The target is a bacterial protein containing an HMA (heavy-metal-associated) domain, and the sequence used may be just one domain of it. The site lay mostly on helices, with adjoining loops, and had a small hydrophobic patch bordered by charges of both signs. The binder was a nanobody, numbered here sequentially along its chain.

Target sequence: MSTTSRIDLPAEGLTCAGDAPVLARKLEKLCGVVEAHVNPMTEIAYVDFEPGLFSVGEAVEVIRAFGCRTLGDGGTRRES

Starting nanobody: EVQLVESGGGLVQAGGSLRLSCVASGITLEDDLVAWYRQPPGNERDWVATIFEDFTRYADSVKGRFTVSRDNAKNTLYLQMNSLEPEDTATYYCWDADNRIWGQGTLVTVSS

All structures and binding changes described here were computed, and none was observed experimentally.

At the start, the nanobody's Leu33, Trp47, Thr50, Phe52 and Phe55 covered the target's Val22, Lys26, Ala65 and Phe66. Around them, its Glu53, Arg57, Asp98 and Arg100 formed salt bridges. Each mutant was made from the best design so far, the working design, and compared with it.

Introduced into the binder, T50W+F55Y gave a predicted affinity that was severely compromised. In CDR2, Thr50 had hydrogen-bonded to the backbone of the target's Ala65, while Phe55 lay against Asp19, Val22 and Phe66. The mutant had no reliable pose. Tryptophan may have been too bulky so near the target's backbone, though the tyrosine could also have contributed.

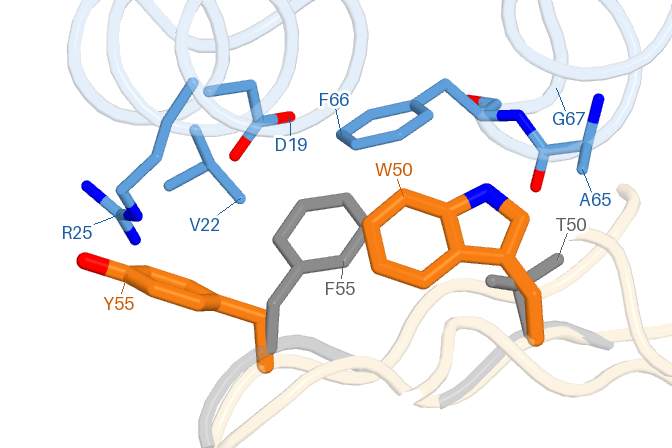
T50W+F55Y laid onto the earlier pose near Asp19, Val22, Ala65 and Phe66, with old side chains gray, new ones orange and target residues blue. Only one of the repeated predictions is pictured each time, with dashes for its possible hydrogen bonds; the text counts only contacts that most of the models share.

The L33G+D98T variant probably bound far worse, according to the model. Leu33 in CDR1 had rested against the target's Lys26 and Phe66, and Asp98 in CDR3 had paired with Lys26 and Lys29. A hydrophobic side chain and a complementary charge went together, and no convincing complex emerged.

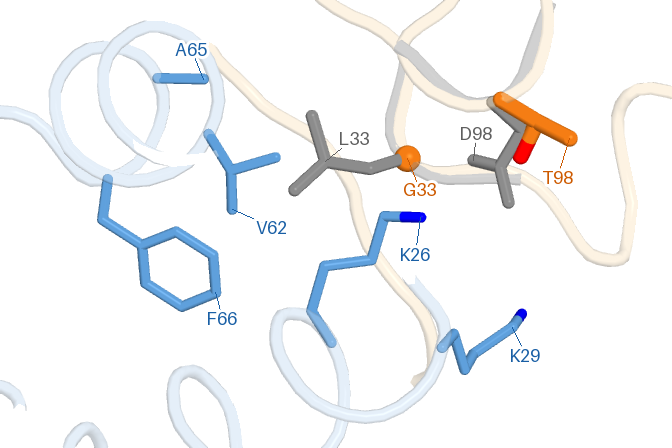
L33G+D98T overlaid on the earlier pose, with the target's Lys26, Lys29 and Phe66.

On this prediction, D31N+R100K would make binding stronger. Asp31 in CDR1 had only grazed the target's Lys29, whereas Asn31 hydrogen-bonded to it through its own backbone, and the binder's Phe52 now reached Lys29 too. Lys100 in CDR3 kept the arginine's packing and salt bridge with Glu58. The new contacts suggested a closer fit around Lys29, although neither mutation was tested alone. The pair entered the working design.

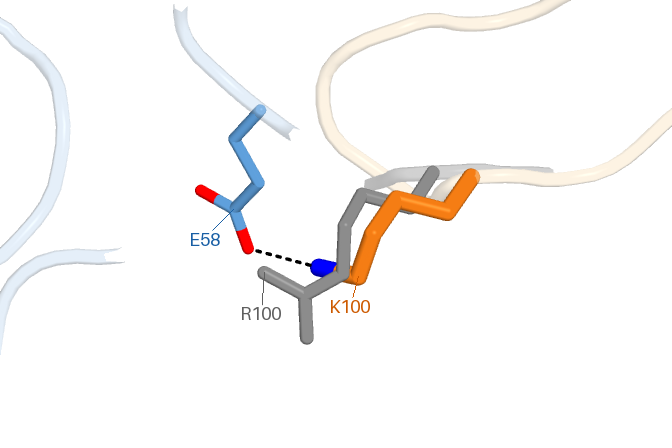
R100K beside the target's Glu58.

With L33M+D98L in the binder, the computed affinity fell sharply, and the pose became uncertain. Leucine could not replace Asp98's salt bridge to the target's Lys26, and flexible methionine may have fitted against Lys26 and Phe66 less well than Leu33.

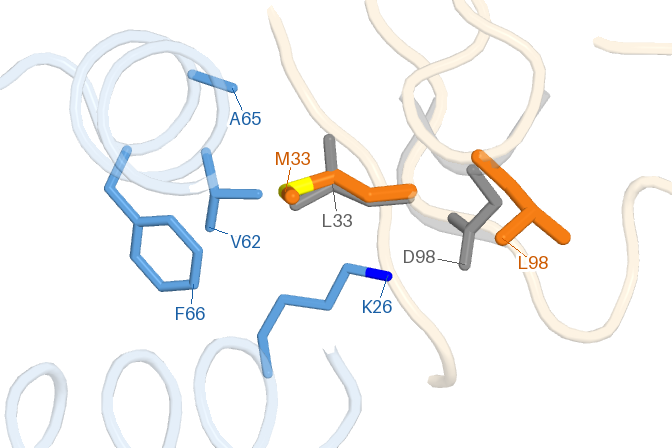
L33M+D98L superposed on the earlier pose, near the target's Lys26 and Phe66.

The V34L+F55H variant was predicted to bind better. Position 34 in CDR1 made no steady target contact before or after. His55 touched only Val22, giving up the phenylalanine's contacts with Asp19 and Phe66, and the binder's Arg57 now packed against both of those. Leu33 gained the target's Val62, while Trp47 lost Ala65 and Trp95 lost Glu61. The smaller, more polar ring may have made room for Arg57, but an indirect effect of Leu34 was also possible. Both mutations were carried forward.

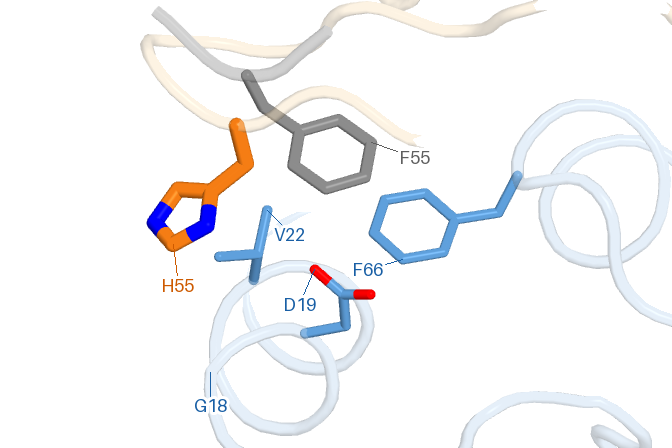
F55H with the target's Asp19, Val22 and Phe66.

By the calculation, L33I+A35L would make binding much weaker. Leu33 had been touching the target's Lys26, Val62 and Ala65, and nearby Ala35 just brushed Ala65. The mutant could not be placed with confidence, perhaps because branching closer to the backbone at 33, or extra bulk at 35, disturbed a close fit.

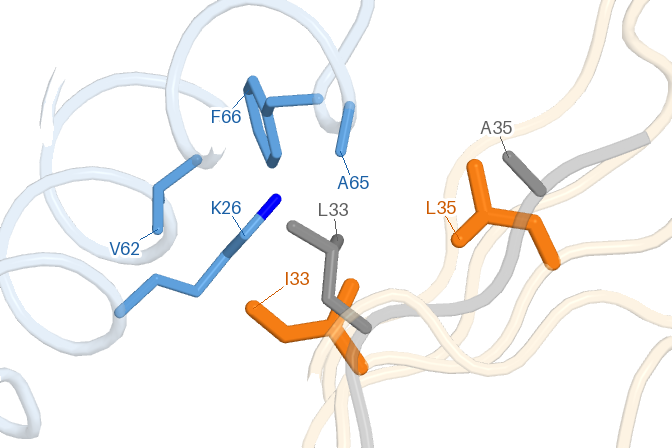
L33I+A35L near the target's Lys26, Val62 and Ala65.

Adding H55M+D98Y left the predicted affinity badly compromised, with no dependable pose. Methionine replaced the ring lying against the target's Val22, and tyrosine put a large neutral group where aspartate had paired with Lys26. The lost charge was a plausible cause, but was not isolated.

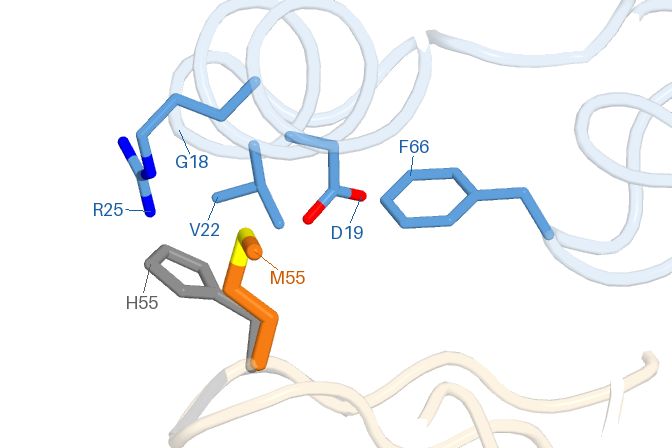
H55M laid onto the earlier pose, beside the target's Asp19 and Val22.

The T50F+D98N variant probably bound worse, going by the prediction. Phe50 contacted the target's Ala65 and Phe66 but lacked threonine's hydrogen bond to the Ala65 backbone, which the binder's Tyr37 and Trp47 now engaged. Asn98 reduced the Lys26 salt bridge to a hydrogen bond. Arg57 also lost its packing against Phe66, and Lys100 a salt bridge it had been making to Glu61. The new contacts apparently did not repay these losses.

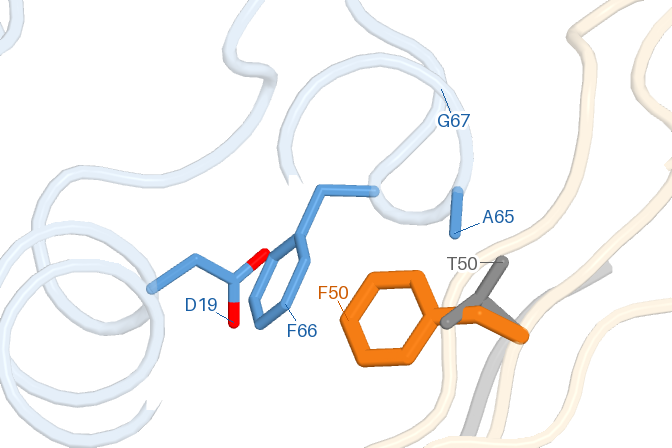
T50F by the target's Ala65, Phe66 and Gly67.

On the model's estimate, E53P would weaken binding greatly. Glu53 in CDR2 had formed a salt bridge with the target's Arg25, and the mutant found no settled pose. Proline removed the charge and restricted the backbone, either of which could have mattered.

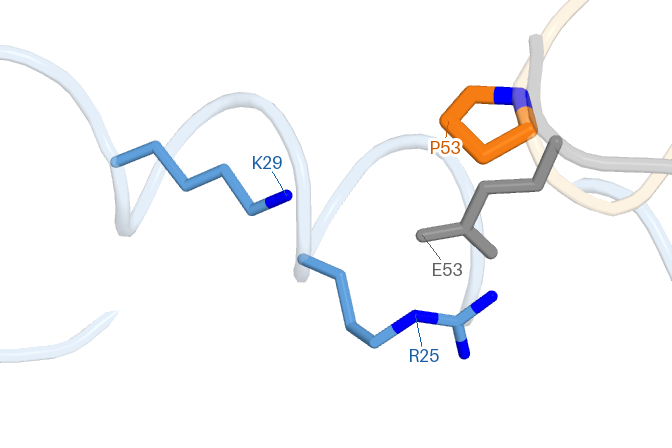
E53P overlaid on the earlier pose, with the target's Arg25 and Lys29.

Introduced together, E53G+R57K gave a much poorer predicted affinity and no credible complex. Glycine gave up the bridge to the target's Arg25. Arg57, also in CDR2, had paired with Asp19 and hydrogen-bonded to the backbones of Gly13 and Phe66. Lysine kept the charge, but probably could not span those partners as the broad guanidinium group did.

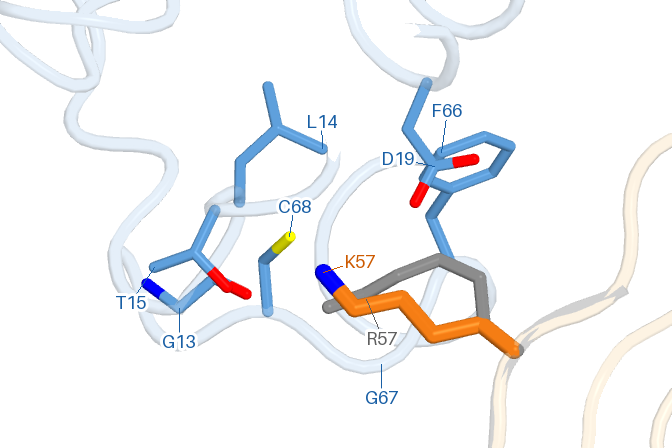
R57K superposed on the earlier pose, among the target's Gly13, Asp19 and Phe66.

The A97N variant was expected to bind far better. Ala97 in CDR3 had hardly reached the target's Ala65, whereas the longer asparagine rested against it. It may have filled a gap at the edge of the interface, though this modest contact did not fully explain so large a gain. Asn97 joined the working design.

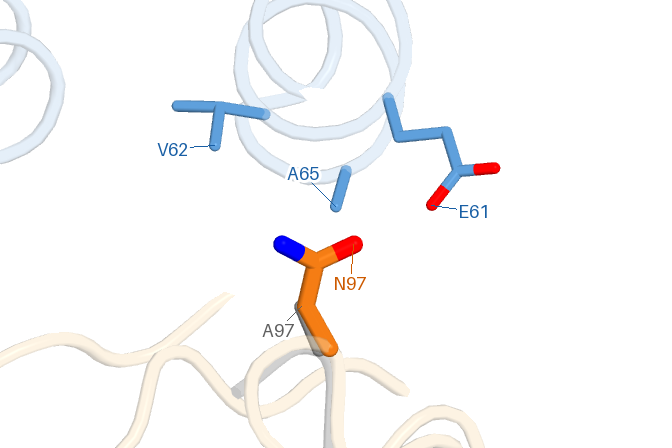
A97N near the target's Glu61, Val62 and Ala65.

On this prediction, T50K+N97A would make binding far weaker. The reversion shortened the side chain touching the target's Ala65, and lysine brought a long, charged group to where Thr50 met the Ala65 backbone and Phe66. Since earlier designs had docked with Ala97, the lysine was the likelier reason that no firm pose was found.

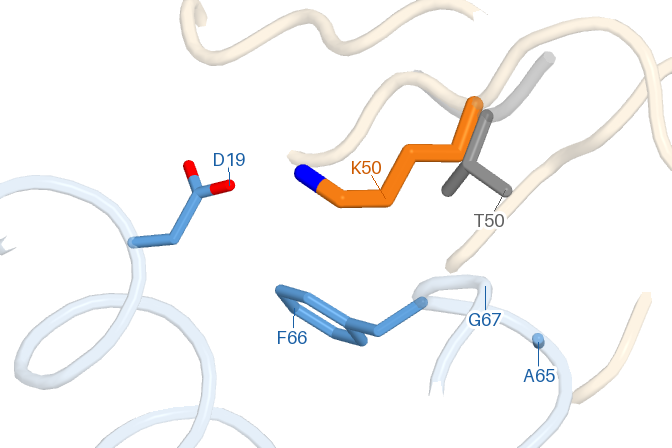
T50K beside the target's Ala65 and Phe66.

Placed in the binder, F52R severely compromised the modelled affinity, leaving the pose unresolved. Phe52 in CDR2 had lain across the target's Val22, Lys26 and Lys29. An aromatic ring suits valine and the aliphatic stems of lysines, whereas arginine presumably fitted less well and was repelled by their charged tips.

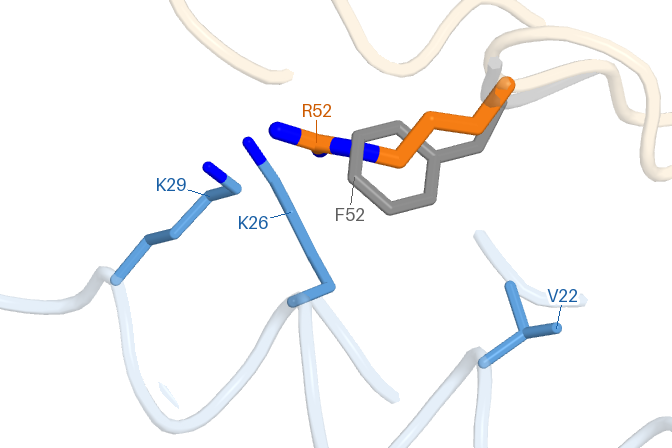
F52R laid onto the earlier pose, facing the target's Val22, Lys26 and Lys29.

The F52L+H55N variant probably bound much worse, as modelled. Leu52 kept the target's Val22 and Lys26 and picked up Phe66, but lost Lys29. His55 had by now been hydrogen-bonding to Asp19; Asn55 retained that bond and the Val22 contact, but no longer packed against Asp19. Arg57 gained a hydrogen bond to the Gly67 backbone. Losing both rings may have loosened the fit, though the contacts changed little for such a drop.

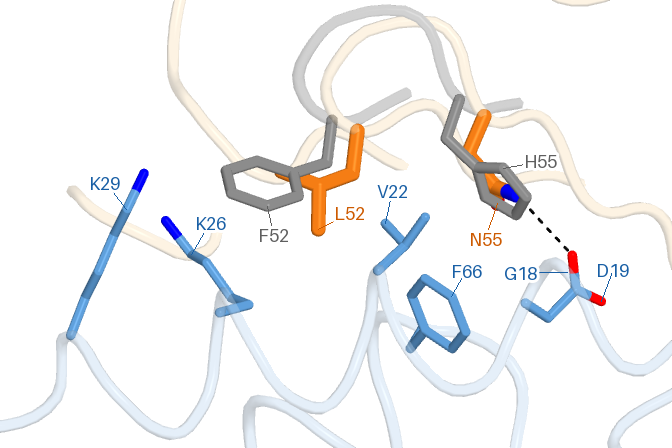
F52L+H55N with the target's Asp19, Val22, Lys26, Lys29 and Phe66.

By this estimate, L33P would make binding much weaker. Leu33 had bridged the target's Lys26 and Ala65, and no trustworthy pose remained without it. Proline probably lacked the reach, and may also have distorted CDR1.

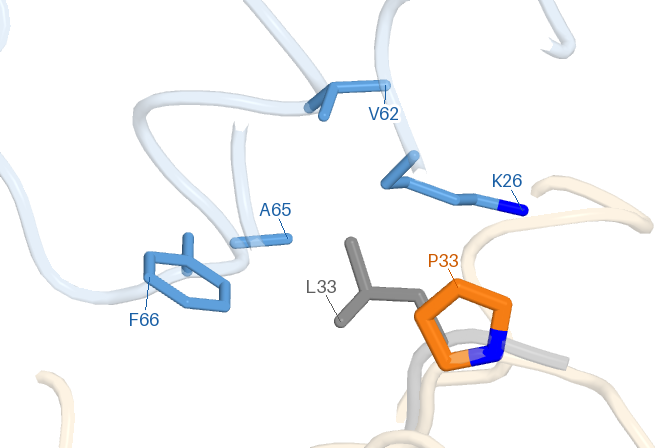
L33P overlaid on the earlier pose, near the target's Lys26 and Ala65.

Built into the binder, E53Q+N97F gave a far lower predicted affinity and no well-defined complex. Glutamine kept the shape of Glu53 but not its charge opposite the target's Arg25, and phenylalanine may have overfilled the space beside Ala65. Either could have been responsible.

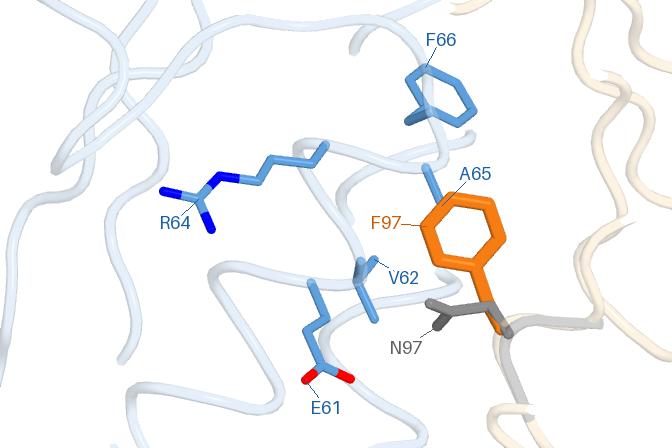
N97F superposed on the earlier pose, by the target's Glu61, Arg64 and Ala65.

The R57L+D98S variant was computed to bind far worse, and did not dock convincingly. Leucine could supply neither Arg57's salt bridge to the target's Asp19 nor its bonds to the Gly13 and Phe66 backbones, while serine removed the charge facing Lys26.

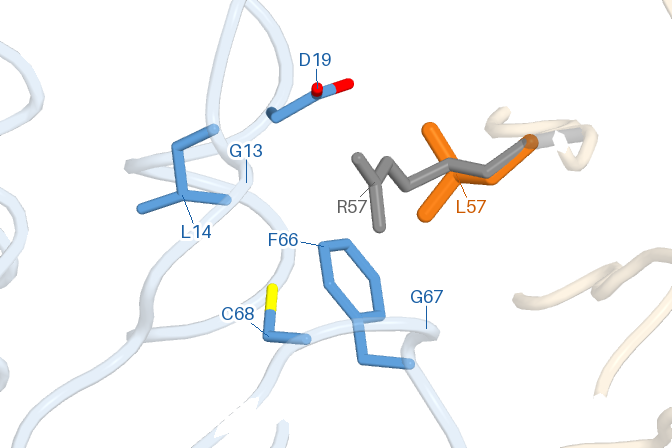
R57L laid onto the earlier pose, among the target's Gly13, Asp19 and Phe66.

On this prediction, F52T+D98N would leave binding greatly weakened. Threonine was probably too small to cover the target's Val22, Lys26 and Lys29, and asparagine neutralized the partner of Lys26. No reliable pose emerged. Asn98 had been compatible with one earlier, which cast more suspicion on Thr52.

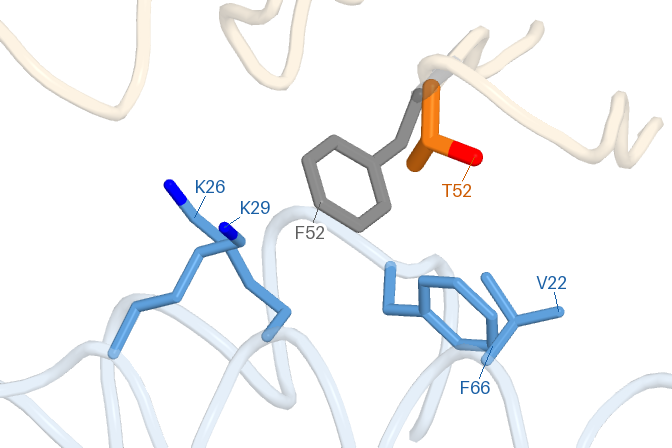
F52T overlaid on the earlier pose, with the target's Val22, Lys26 and Lys29.

The best design overall carried D31N+V34L+F55H+A97N+R100K. It had a confidently modelled interface and was predicted to bind far better than the starting nanobody.

Final nanobody: EVQLVESGGGLVQAGGSLRLSCVASGITLENDLLAWYRQPPGNERDWVATIFEDHTRYADSVKGRFTVSRDNAKNTLYLQMNSLEPEDTATYYCWDNDNKIWGQGTLVTVSS

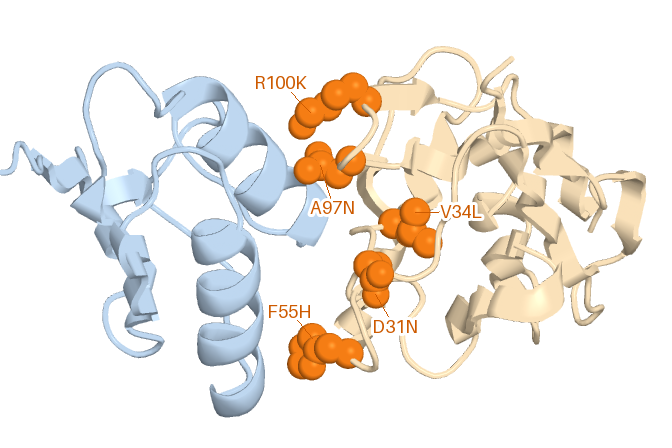
The final complex, with the target pale blue, the binder pale orange and side chains that differ from the start shown as orange spheres.

For this target, the predictions favored close hydrophobic cover in the middle of the site: the binder's Phe52 over Val22, Lys26 and Lys29, Leu33 against Lys26 and Ala65, and framework Trp47 by Phe66 and Gly67. Near the target's Ala65 they favored modest polar side chains, with Thr50 bonding to its backbone and Asn97 resting against it. Asn97 was the only gain traceable to a single mutation; Asn31, Leu34, His55 and Lys100 arrived in pairs.

Around the rim, the predictions favored complementary charges, with the binder's Glu53 facing Arg25, Asp98 facing Lys26, and Lys100 facing Glu58 and Glu61. The target's Asp19 was best served by His55 and by Arg57, which also reached the neighbouring backbone. They argued against proline at 33 or 53 and arginine at 52. Less directly, because the evidence came from paired mutations, they also disfavored removing the rim charges, replacing Arg57 even with lysine, shrinking Phe52, swapping Leu33 for similar residues, or crowding Ala65 with large side chains at 35, 50 or 97.